# Antibody variants against an Entamoeba nucleoplasmin-like domain-containing protein

Target sequence: MTAIQMYNKVIPCGNSVEFKDIEDGVSLFIKNIALFPTKEGDGYAQLYIYENEQKIMLYRLDEQTIPNQVCTMTLIEKGKSKELFIEGKGQVQLTGYLV

Starting antibody Fv, numbered sequentially along each chain: VH: QVQLVQSGAEVKKPGASVKVSCKGSGYTFTGYTIHWVRQAPGQRLEWIGEIIPGAGIIYYNQKFKGRVTLTVDISASTAYMELSSLRSEDTAVYYCAREDYDESSGSRRYVWGQGTLVTVSS VL: DVVMTQSPLSLPVTPGEPASISCRSSQSVQDSNGNNNLNWYLQKPGQSPQLLIYGASNRASGVPDRFSGSGSGTDFTLKISRVEAEDVGVYYCMQTLIVPLTFGQGTKVEIK

A model of the two together, with the target as the first chain:
């Protein structure tokens, strides 16, 4: 399976991203998440979803201790719509591929 | 050639909704992000949001979240932007733009639609 | 939001003379690979924006070589080596990395 295009965007904390299953679409595979440096060096981020009204923590980043993580997850499940919440202080870079 | 063709001009009253379409041709629709941008008379361009049709990923400018909905119809190779609760300051030309990531430079280029004038007046 | 600030906002020029437009971002638009996520557009009267420069310094297809871009990080410049009558319009810089994507105020170039 060959990647069609690289994906690389920086999303400020306090935002959410909606993921919808689109029939006959391509998949997005996120390979890395990284906390963009802040001027004060005190950035942090929590990435989570809700399932059945329960908060499910997926990733936690901290500029000083865990500033990035390699990811191996597919963000889209067939037949479902999910909202990924990005909370904290700073900006999170998502890097991956459309396939 | 790559082409984005938008729906025609709209005149709306305050409080109504408008849905602008953007039909892509000459490329694989699902492989490229579609952005929406507007320009009010005499004002700078303003980014509304983006949708990645293949992945169903949508980012909204927080200024518009709650009033804007981005959707796609893959079988029709068409993206849609719907803006609700219209006010006079929403009068603008609305553009769709296809993002093309240039791997050689690591940067993004855009192919723009022709624009759709939306006029909101009482 | 990343604030994009252009200078000057109005630029009357004599045909055949050079022009230079500055764009500054409130934070770096350089990604982790060193790429500068900065585009320049020309919007001619009554038209949609047309791409001139992408990635800070790369000319788009069909753009005359009198247009050039330079800069990195937070400071960028568009130069027109010899302004022609067809170059009249409003020039915008755009950062393409950090959501929400943002544009400069525009620089109106006109023949004096």
């Amino acid at each position: 399976m060959t990647a069609i295009q690289m994906y690389n965007k920086v999303i400020p904390c306090g935002n959410s991203v909606e993921f919808k299953d689109i029939e006959d679409g391509v998949s997005l595979f996120i390979k890395n998440i990284a906390l963009f440096p802040t001027k004060e060096g005190d950035g942090y981020a929590q990435l989570y979803i809700y399932e059945n009204e329960q908060k499910i923590m997926l990733y936690r980043l901290d500029e000083q201790t865990i500033p990035n993580q390699v990811c191996t997850m597919t963000l889209i499940e067939k037949g479902k719509s999910k909202e990924l919440f990005i909370e904290g202080k700073g900006q999170v870079q998502l890097t991956g591929y459309l396939v | 050639q790559v082409q984005l063709v938008q729906s025609g001009a709209e005149v709306k009253k305050p409080g109504a909704s408008v849905k602008v379409s953007c039909k892509g041709s000459g490329y694989t629709f699902t492989g490229y992000t579609i952005h929406w941008v507007r320009q009010a008379p005499g004002q700078r361009l303003e980014w509304i949001g983006e949708i990645i049709p293949g992945a169903g990923i949508i980012y909204y400018n927080q200024k518009f979240k709650g009033r804007v909905t981005l959707t796609v119809d893959i079988s029709a190779s068409t993206a849609y932007m719907e803006l609700s609760s219209l006010r006079s300051e929403d009068t603008a030309v609305y553009y769709c733009a296809r993002e093309d990531y240039d791997e050689s430079s690591g940067s993004r280029r855009y192919v723009w639609g022709q624009g759709t004038l939306v006029t909101v007046s009482s | 939001d990343v604030v994009m600030t252009q200078s000057p906002l109005s630029l009357p020029v004599t045909p055949g003379e050079p022009a230079s437009i500055s764009c500054r971002s409130s934070q770096s638009v350089q990604d982790s690979n060193g790429n500068n996520n900065l585009n320049w557009y020309l919007q001619k009267p009554g038209q949609s924006p047309q791409l001139l420069i992408y990635g800070a310094s790369n000319r788009a297809s069909g753009v005359p070589d009198r247009f050039s871009g330079s800069g990195s990080g937070t400071d960028f410049t568009l130069k027109i080596s010899r302004v022609e009558a067809e170059d009249v319009g409003v020039y915008y810089c755009m950062q393409t990395l950090i959501v929400p994507l943002t544009f400069g105020q525009g620089t109106k170039v006109e023949i004096k």

All structures and effects described here are computed predictions, untested by experiment.

## The heavy-chain CDR-H2 and light-chain CDR-L1 loops

What does heavy-chain p.Gly56Glu + p.Ile58Pro do alongside light-chain p.Asp31Glu? The starting antibody, our first working design, has no reliable pose from which to read contacts. Predicted affinity is lower, and the variant's placement is also uncertain. Losing glycine and adding proline both restrict a backbone, which may not suit CDR-H2.

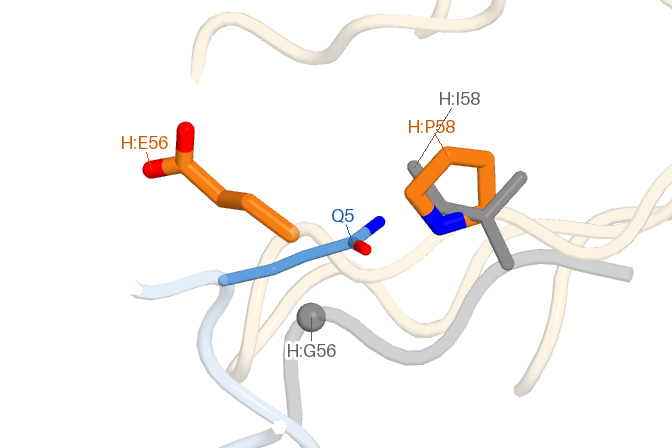
Heavy-chain p.Gly56Glu + p.Ile58Pro near target Gln5, with the old binder overlaid on the new pose (old side chains gray, new orange, target blue). In every panel, a dashed line is a polar contact in that particular model; the text goes by what most predictions agree on, which may be fewer bonds.

How does heavy-chain p.Ile58Val + p.Arg108Leu fare with light-chain p.Asp31Tyr? The modelled interface deteriorates. Two charged side chains become more hydrophobic, but without a dependable pose, contacts cannot explain the result.

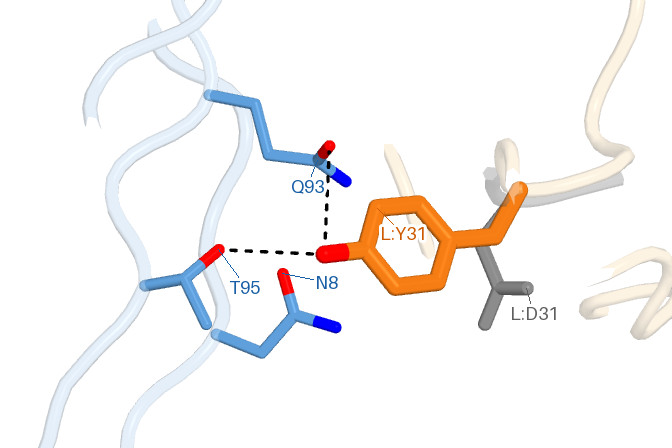
Light-chain p.Asp31Tyr with target Asn8, Gln93 and Thr95.

What follows from heavy-chain p.Tyr59Lys + p.Glu99Asp and light-chain p.Ser28Arg? This round adds positive charge and shortens an acidic side chain. It gives lower predicted affinity, again with no trustworthy placement to show why.

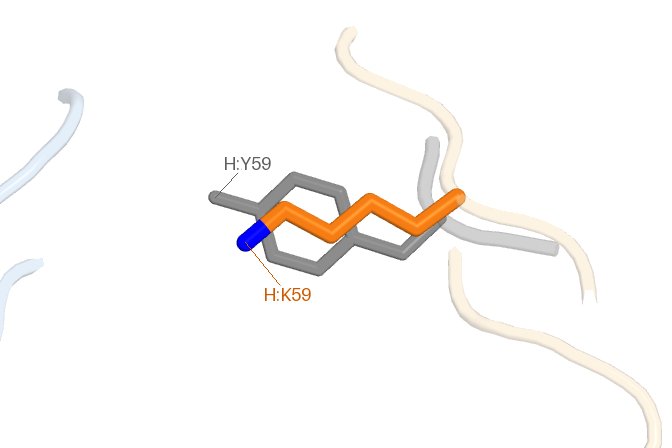
Heavy-chain p.Tyr59Lys, with the old binder overlaid on the new pose and no target residue close enough to draw.

## CDR-H2 and CDR-L3

What happens with heavy-chain p.Ile58Thr and light-chain p.Asp31Asn + p.Val99Ile? Side-chain sizes change little. The modelled interface deteriorates and its contacts remain unresolved, so the start stays the working design.

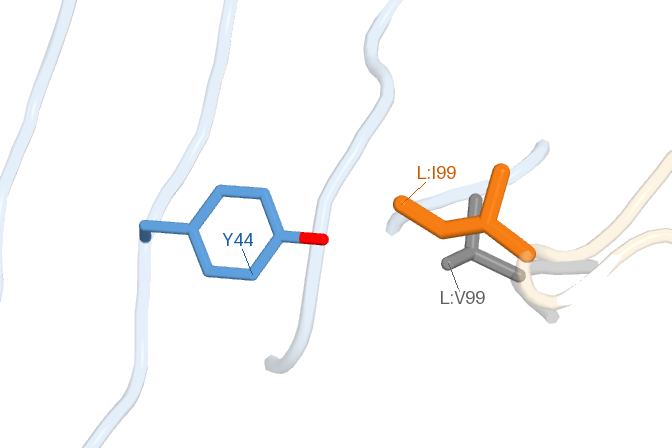
Light-chain p.Val99Ile near target Tyr44, with the old binder overlaid on the new pose.

What about heavy-chain p.Ile52Val + p.Tyr59Asn with light-chain p.Val99Leu? Predicted affinity is much higher, and all three mutations enter the working design, which now has a well-defined pose. Heavy-chain Val52 rests against target Tyr7 and Leu98, while heavy-chain Asn59 hydrogen-bonds to that tyrosine and touches target Val17. Light-chain Leu99 lies against target Lys9 and Ile11 and forms a backbone hydrogen bond with target Val10. The new shapes may let both loops settle against the target's strands, though no single mutation can be credited.

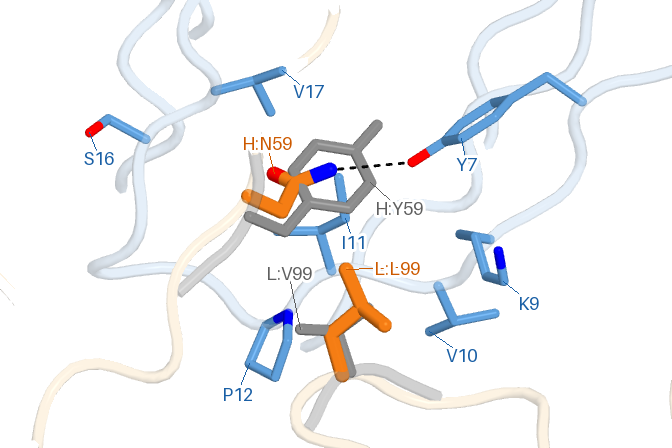
Heavy-chain p.Tyr59Asn and light-chain p.Val99Leu among target Tyr7, Lys9, Val10, Ile11 and Val17.

How does the working design respond to heavy-chain p.Ile58Thr + p.Asp100Glu and light-chain p.Leu99Ile? Heavy-chain Ile58 pairs with the backbone of target Glu18 and touches target Lys20, heavy-chain Asp100 grazes target Gln5, and light-chain Leu99 contacts target Lys9 through Ile11. The modelled interface deteriorates sharply, leaving no reliable pose. One possibility is that isoleucine, which branches next to the backbone, fits light-chain position 99 less well than leucine.

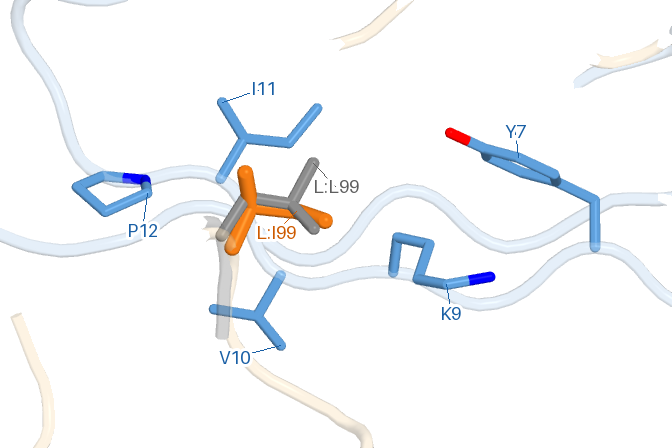
Light-chain p.Leu99Ile beside target Lys9, Val10 and Ile11.

## The charges around target Lys9

What comes of heavy-chain p.Glu50Arg + p.Arg108Lys with light-chain p.Thr96Val? Heavy-chain Glu50 forms a salt bridge with target Lys9 and a hydrogen bond with target Tyr7. Heavy-chain Arg108 bonds to the backbone of target Asn8 and lies against target Lys9, which light-chain Thr96 only brushes. Predicted affinity is far lower, and the pose becomes uncertain. Turning the lysine's acidic partner positive is a plausible cause, although it is not tested alone.

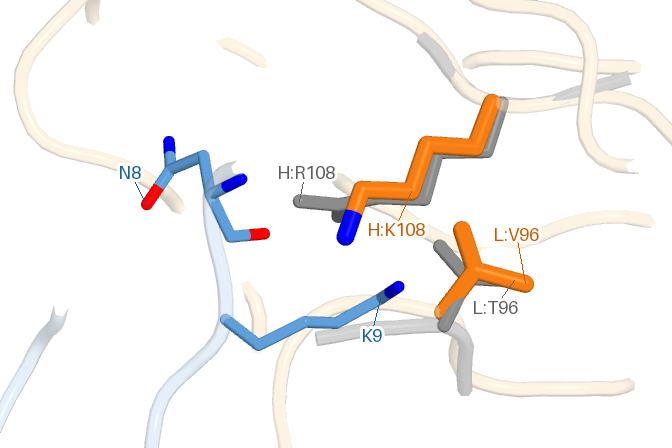
Heavy-chain p.Arg108Lys and light-chain p.Thr96Val near target Asn8 and Lys9, with the variant overlaid on the earlier pose.

## The loops facing target Gln5 to Val17

Where does heavy-chain p.Val52Arg + p.Ile58Thr + p.Asn59Tyr lead? The valine touches target Tyr7 and Leu98, the isoleucine lies along target Glu18 and Lys20, and the asparagine bonds to target Tyr7. The modelled interface deteriorates greatly, and the antibody can no longer be placed with confidence. A long, charged arginine may be hard to accommodate in the valine's largely nonpolar site.

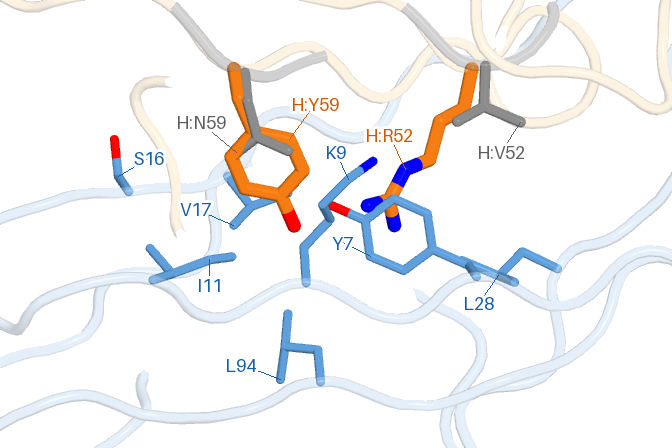
Heavy-chain p.Val52Arg + p.Asn59Tyr near target Tyr7, Ile11, Val17 and Leu28, with the variant overlaid on the earlier pose.

What results from heavy-chain p.Val52Asn + p.Asn59Tyr with light-chain p.Leu99Gly? Both outgoing heavy-chain residues contact target Tyr7, and the leucine leans on target Lys9 and Ile11. Predicted affinity is higher, making this the working design. Heavy-chain Asn52 hydrogen-bonds to target Gln5, and heavy-chain Tyr59 meets target Ile11 and Asn15. Light-chain Gly99 keeps the backbone bond to target Val10, while heavy-chain Ile57 gains contact with target Tyr7. Removing the leucine may make room for a larger heavy-chain residue beside target Ile11.

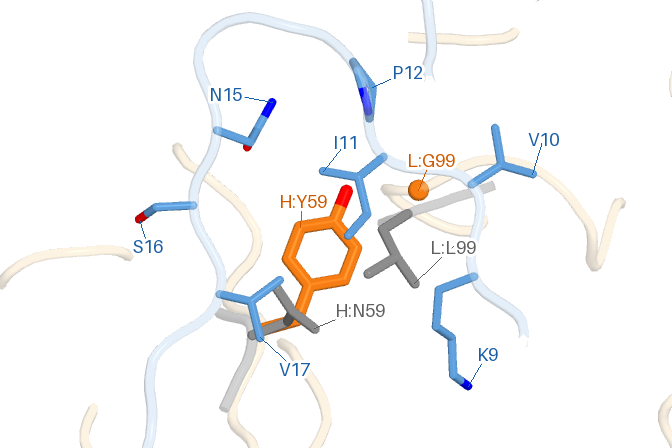
Heavy-chain p.Asn59Tyr and light-chain p.Leu99Gly around target Lys9, Val10, Ile11 and Asn15.

What is the effect of heavy-chain p.Thr33Ala + p.Asn52Phe with light-chain p.Ile98Gln? The threonine skims target Gln5, the asparagine bonds to it, and the isoleucine sits against target Val10 and Gln91. The modelled interface deteriorates. Heavy-chain Ala33 makes no lasting contact, and heavy-chain Phe52 touches target Leu98 without bonding to target Gln5. Light-chain Gln98 meets target Val10 and Pro12, but neighbouring light-chain Gly99 loses its backbone bond. Lost hydrogen bonds may outweigh the new packing.

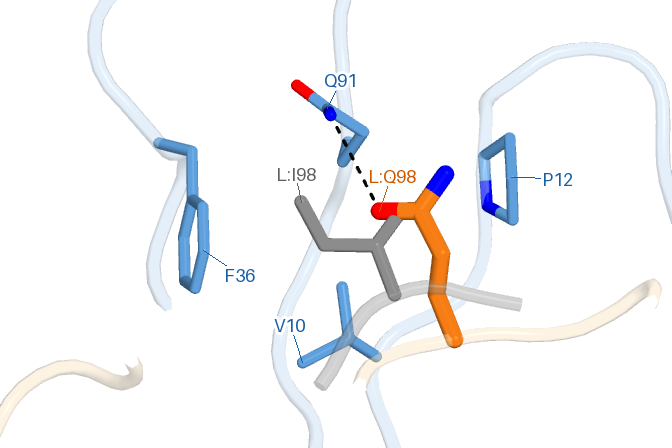
Light-chain p.Ile98Gln with target Val10, Pro12, Phe36 and Gln91.

How does heavy-chain p.Asn52His + p.Tyr59Met compare? The asparagine bonds to target Gln5, and the tyrosine touches target Ile11 and Asn15. The modelled interface improves, and both mutations are carried forward. Histidine keeps the hydrogen bond while also reaching target Leu98, and methionine lies across target Lys9, Ile11 and Val17. Heavy-chain Glu103 gains a bond to the backbone of target Met6. A compact polar ring probably suits a mixed polar and nonpolar site, while flexible methionine can follow the strand surface.

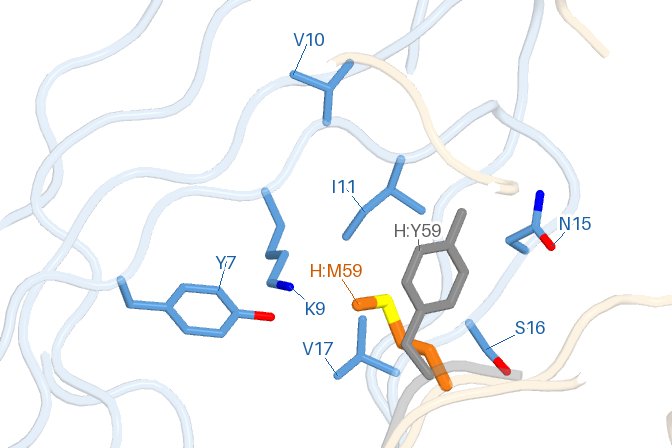
Heavy-chain p.Tyr59Met among target Lys9, Ile11, Asn15 and Val17.

What does heavy-chain p.His52Gln + p.Pro53Phe + p.Ile58Ala change? The histidine contacts target Gln5 and Leu98, the proline just reaches target Ile22, and the isoleucine adjoins target Glu18 and Lys20. Predicted affinity is much lower, with no dependable pose. Replacing a rigid proline and trimming the isoleucine could disturb CDR-H2, but the effects cannot be separated.

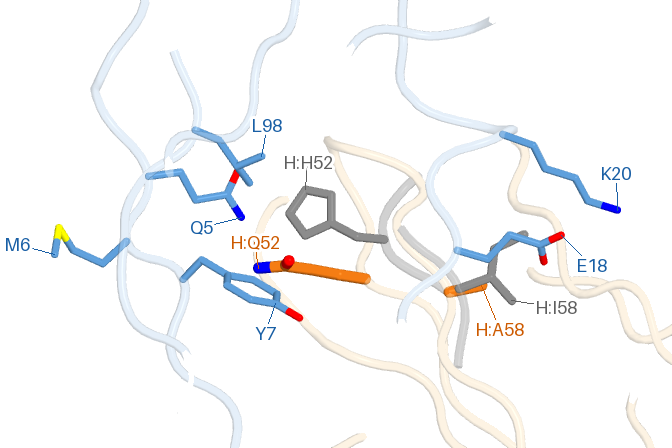
Heavy-chain p.His52Gln + p.Ile58Ala near target Gln5, Glu18, Lys20 and Leu98.

## The patch around target Val10 and Ile11

What happens under light-chain p.Leu97Lys + p.Ile98Leu? Both original residues rest on target Phe36, and the isoleucine also touches target Val10 and Gln91. The modelled interface deteriorates markedly. The lysine makes only glancing contacts, while the new leucine retains target Val10 and Gln91 but misses Phe36. This suggests that covering the aromatic ring requires both nonpolar character and a suitable shape.

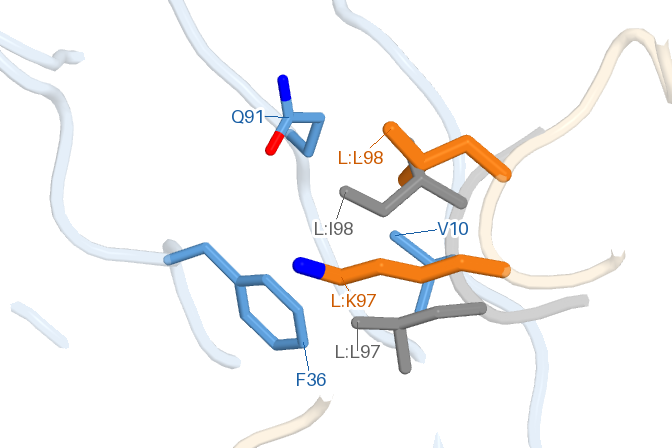
Light-chain p.Leu97Lys + p.Ile98Leu beside target Val10, Phe36 and Gln91.

How does heavy-chain p.His52Asp + p.Met59Tyr fare? The histidine spans target Gln5 and Leu98, and the methionine covers target Lys9, Ile11 and Val17. This round gives far lower predicted affinity. Aspartate scarcely reaches target Leu98 and loses the hydrogen bond, while tyrosine contacts target Ile11 and Asn15. An earlier working design differs from this variant only in having asparagine at heavy-chain position 52, so aspartate is the likelier problem, perhaps because it is charged and cannot donate a side-chain hydrogen bond.

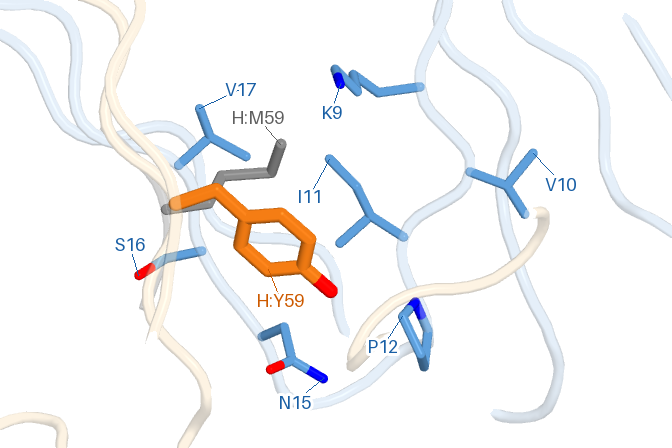
Heavy-chain p.Met59Tyr with target Lys9, Ile11, Asn15 and Val17.

## Target Lys20 and Lys9

What follows from heavy-chain p.Gly56Leu + p.Glu99Asp? The glycine pairs with the backbone of target Lys20, and the glutamate forms a salt bridge with target Lys9. The modelled interface deteriorates severely, and placement becomes unreliable. Leucine may resist a backbone shape that glycine allows, and the shorter acid may reach its partner poorly.

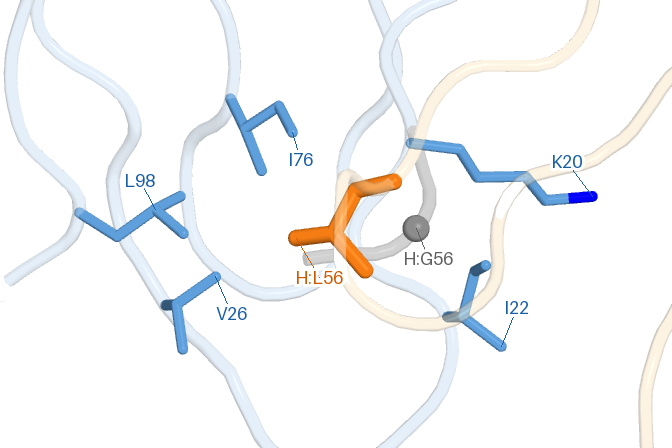
Heavy-chain p.Gly56Leu near target Lys20, Ile22 and Val26.

What about heavy-chain p.Ile58Val + p.Glu99Tyr? The isoleucine bonds through its backbone to target Glu18 and touches target Lys20, while the glutamate pairs with target Lys9. Predicted affinity is much lower. Valine preserves the isoleucine's contacts, but tyrosine finds no stable partner, and heavy-chain Tyr101 lets go of target Asn8. The missing salt bridge seems the likelier cause.

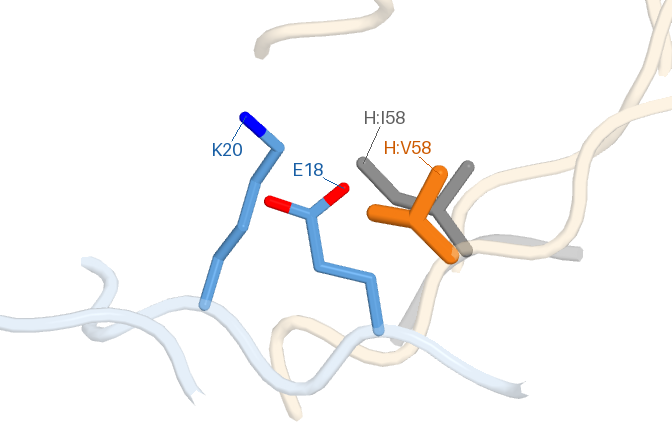
Heavy-chain p.Ile58Val beside target Glu18 and Lys20.

What does heavy-chain p.Met59Tyr do together with light-chain p.Gly99Ile? The methionine lies over target Lys9, Ile11 and Val17, and the glycine bonds to the backbone of target Val10. The modelled interface deteriorates steeply. Those contacts survive, tyrosine adds a hydrogen bond to target Tyr7, and isoleucine touches target Ile11. However, heavy-chain Glu99 loses its salt bridge and heavy-chain Gly31 its bond to target Gln5. The added bulk may gain local contacts by displacing others.

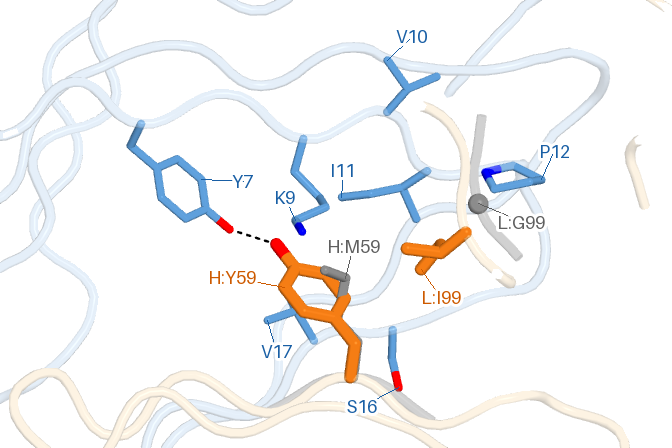
Heavy-chain p.Met59Tyr and light-chain p.Gly99Ile around target Tyr7, Lys9, Val10, Ile11 and Val17.

## The whole interface

The best design carries heavy-chain p.Ile52His + p.Tyr59Met and light-chain p.Val99Gly. Its interface is confidently modelled, and its predicted affinity is far higher than that of the start.

Final sequence: VH: QVQLVQSGAEVKKPGASVKVSCKGSGYTFTGYTIHWVRQAPGQRLEWIGEIHPGAGIIMYNQKFKGRVTLTVDISASTAYMELSSLRSEDTAVYYCAREDYDESSGSRRYVWGQGTLVTVSS VL: DVVMTQSPLSLPVTPGEPASISCRSSQSVQDSNGNNNLNWYLQKPGQSPQLLIYGASNRASGVPDRFSGSGSGTDFTLKISRVEAEDVGVYYCMQTLIGPLTFGQGTKVEIK

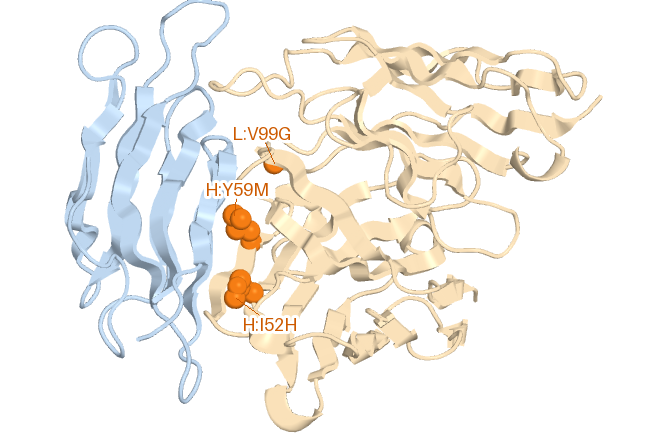
The final complex, with the target pale blue, the binder pale orange and side chains that differ from the start as orange spheres.

Because mutations are always tried in groups, the preferences at single positions are inferences. The predictions favor acidic partners for target Lys9, supplied by heavy-chain Glu50 and Glu99. They also favor a CDR-H2 shape that lets heavy-chain Gly54, Gly56 and Ile58 pair with the backbones of target Val26, Lys20 and Glu18, respectively. In CDR-H3, heavy-chain Tyr101 and Arg108 hydrogen-bond to target Asn8.

Heavy-chain position 52 does best with histidine, which bonds to target Gln5 while touching target Leu98. Nonpolar side chains provide much of the other packing: heavy-chain Ile57 against target Tyr7, Phe19 and Leu28, and light-chain Leu97 and Ile98 over target Phe36. Around target Ile11, the favored pairing is flexible heavy-chain Met59 with small light-chain Gly99.

The predictions argue against removing the acids beside target Lys9, placing a charge at heavy-chain position 52, replacing heavy-chain Gly56 or Ile58, making light-chain positions 97 and 98 polar, or putting a side chain that branches next to the backbone at light-chain position 99.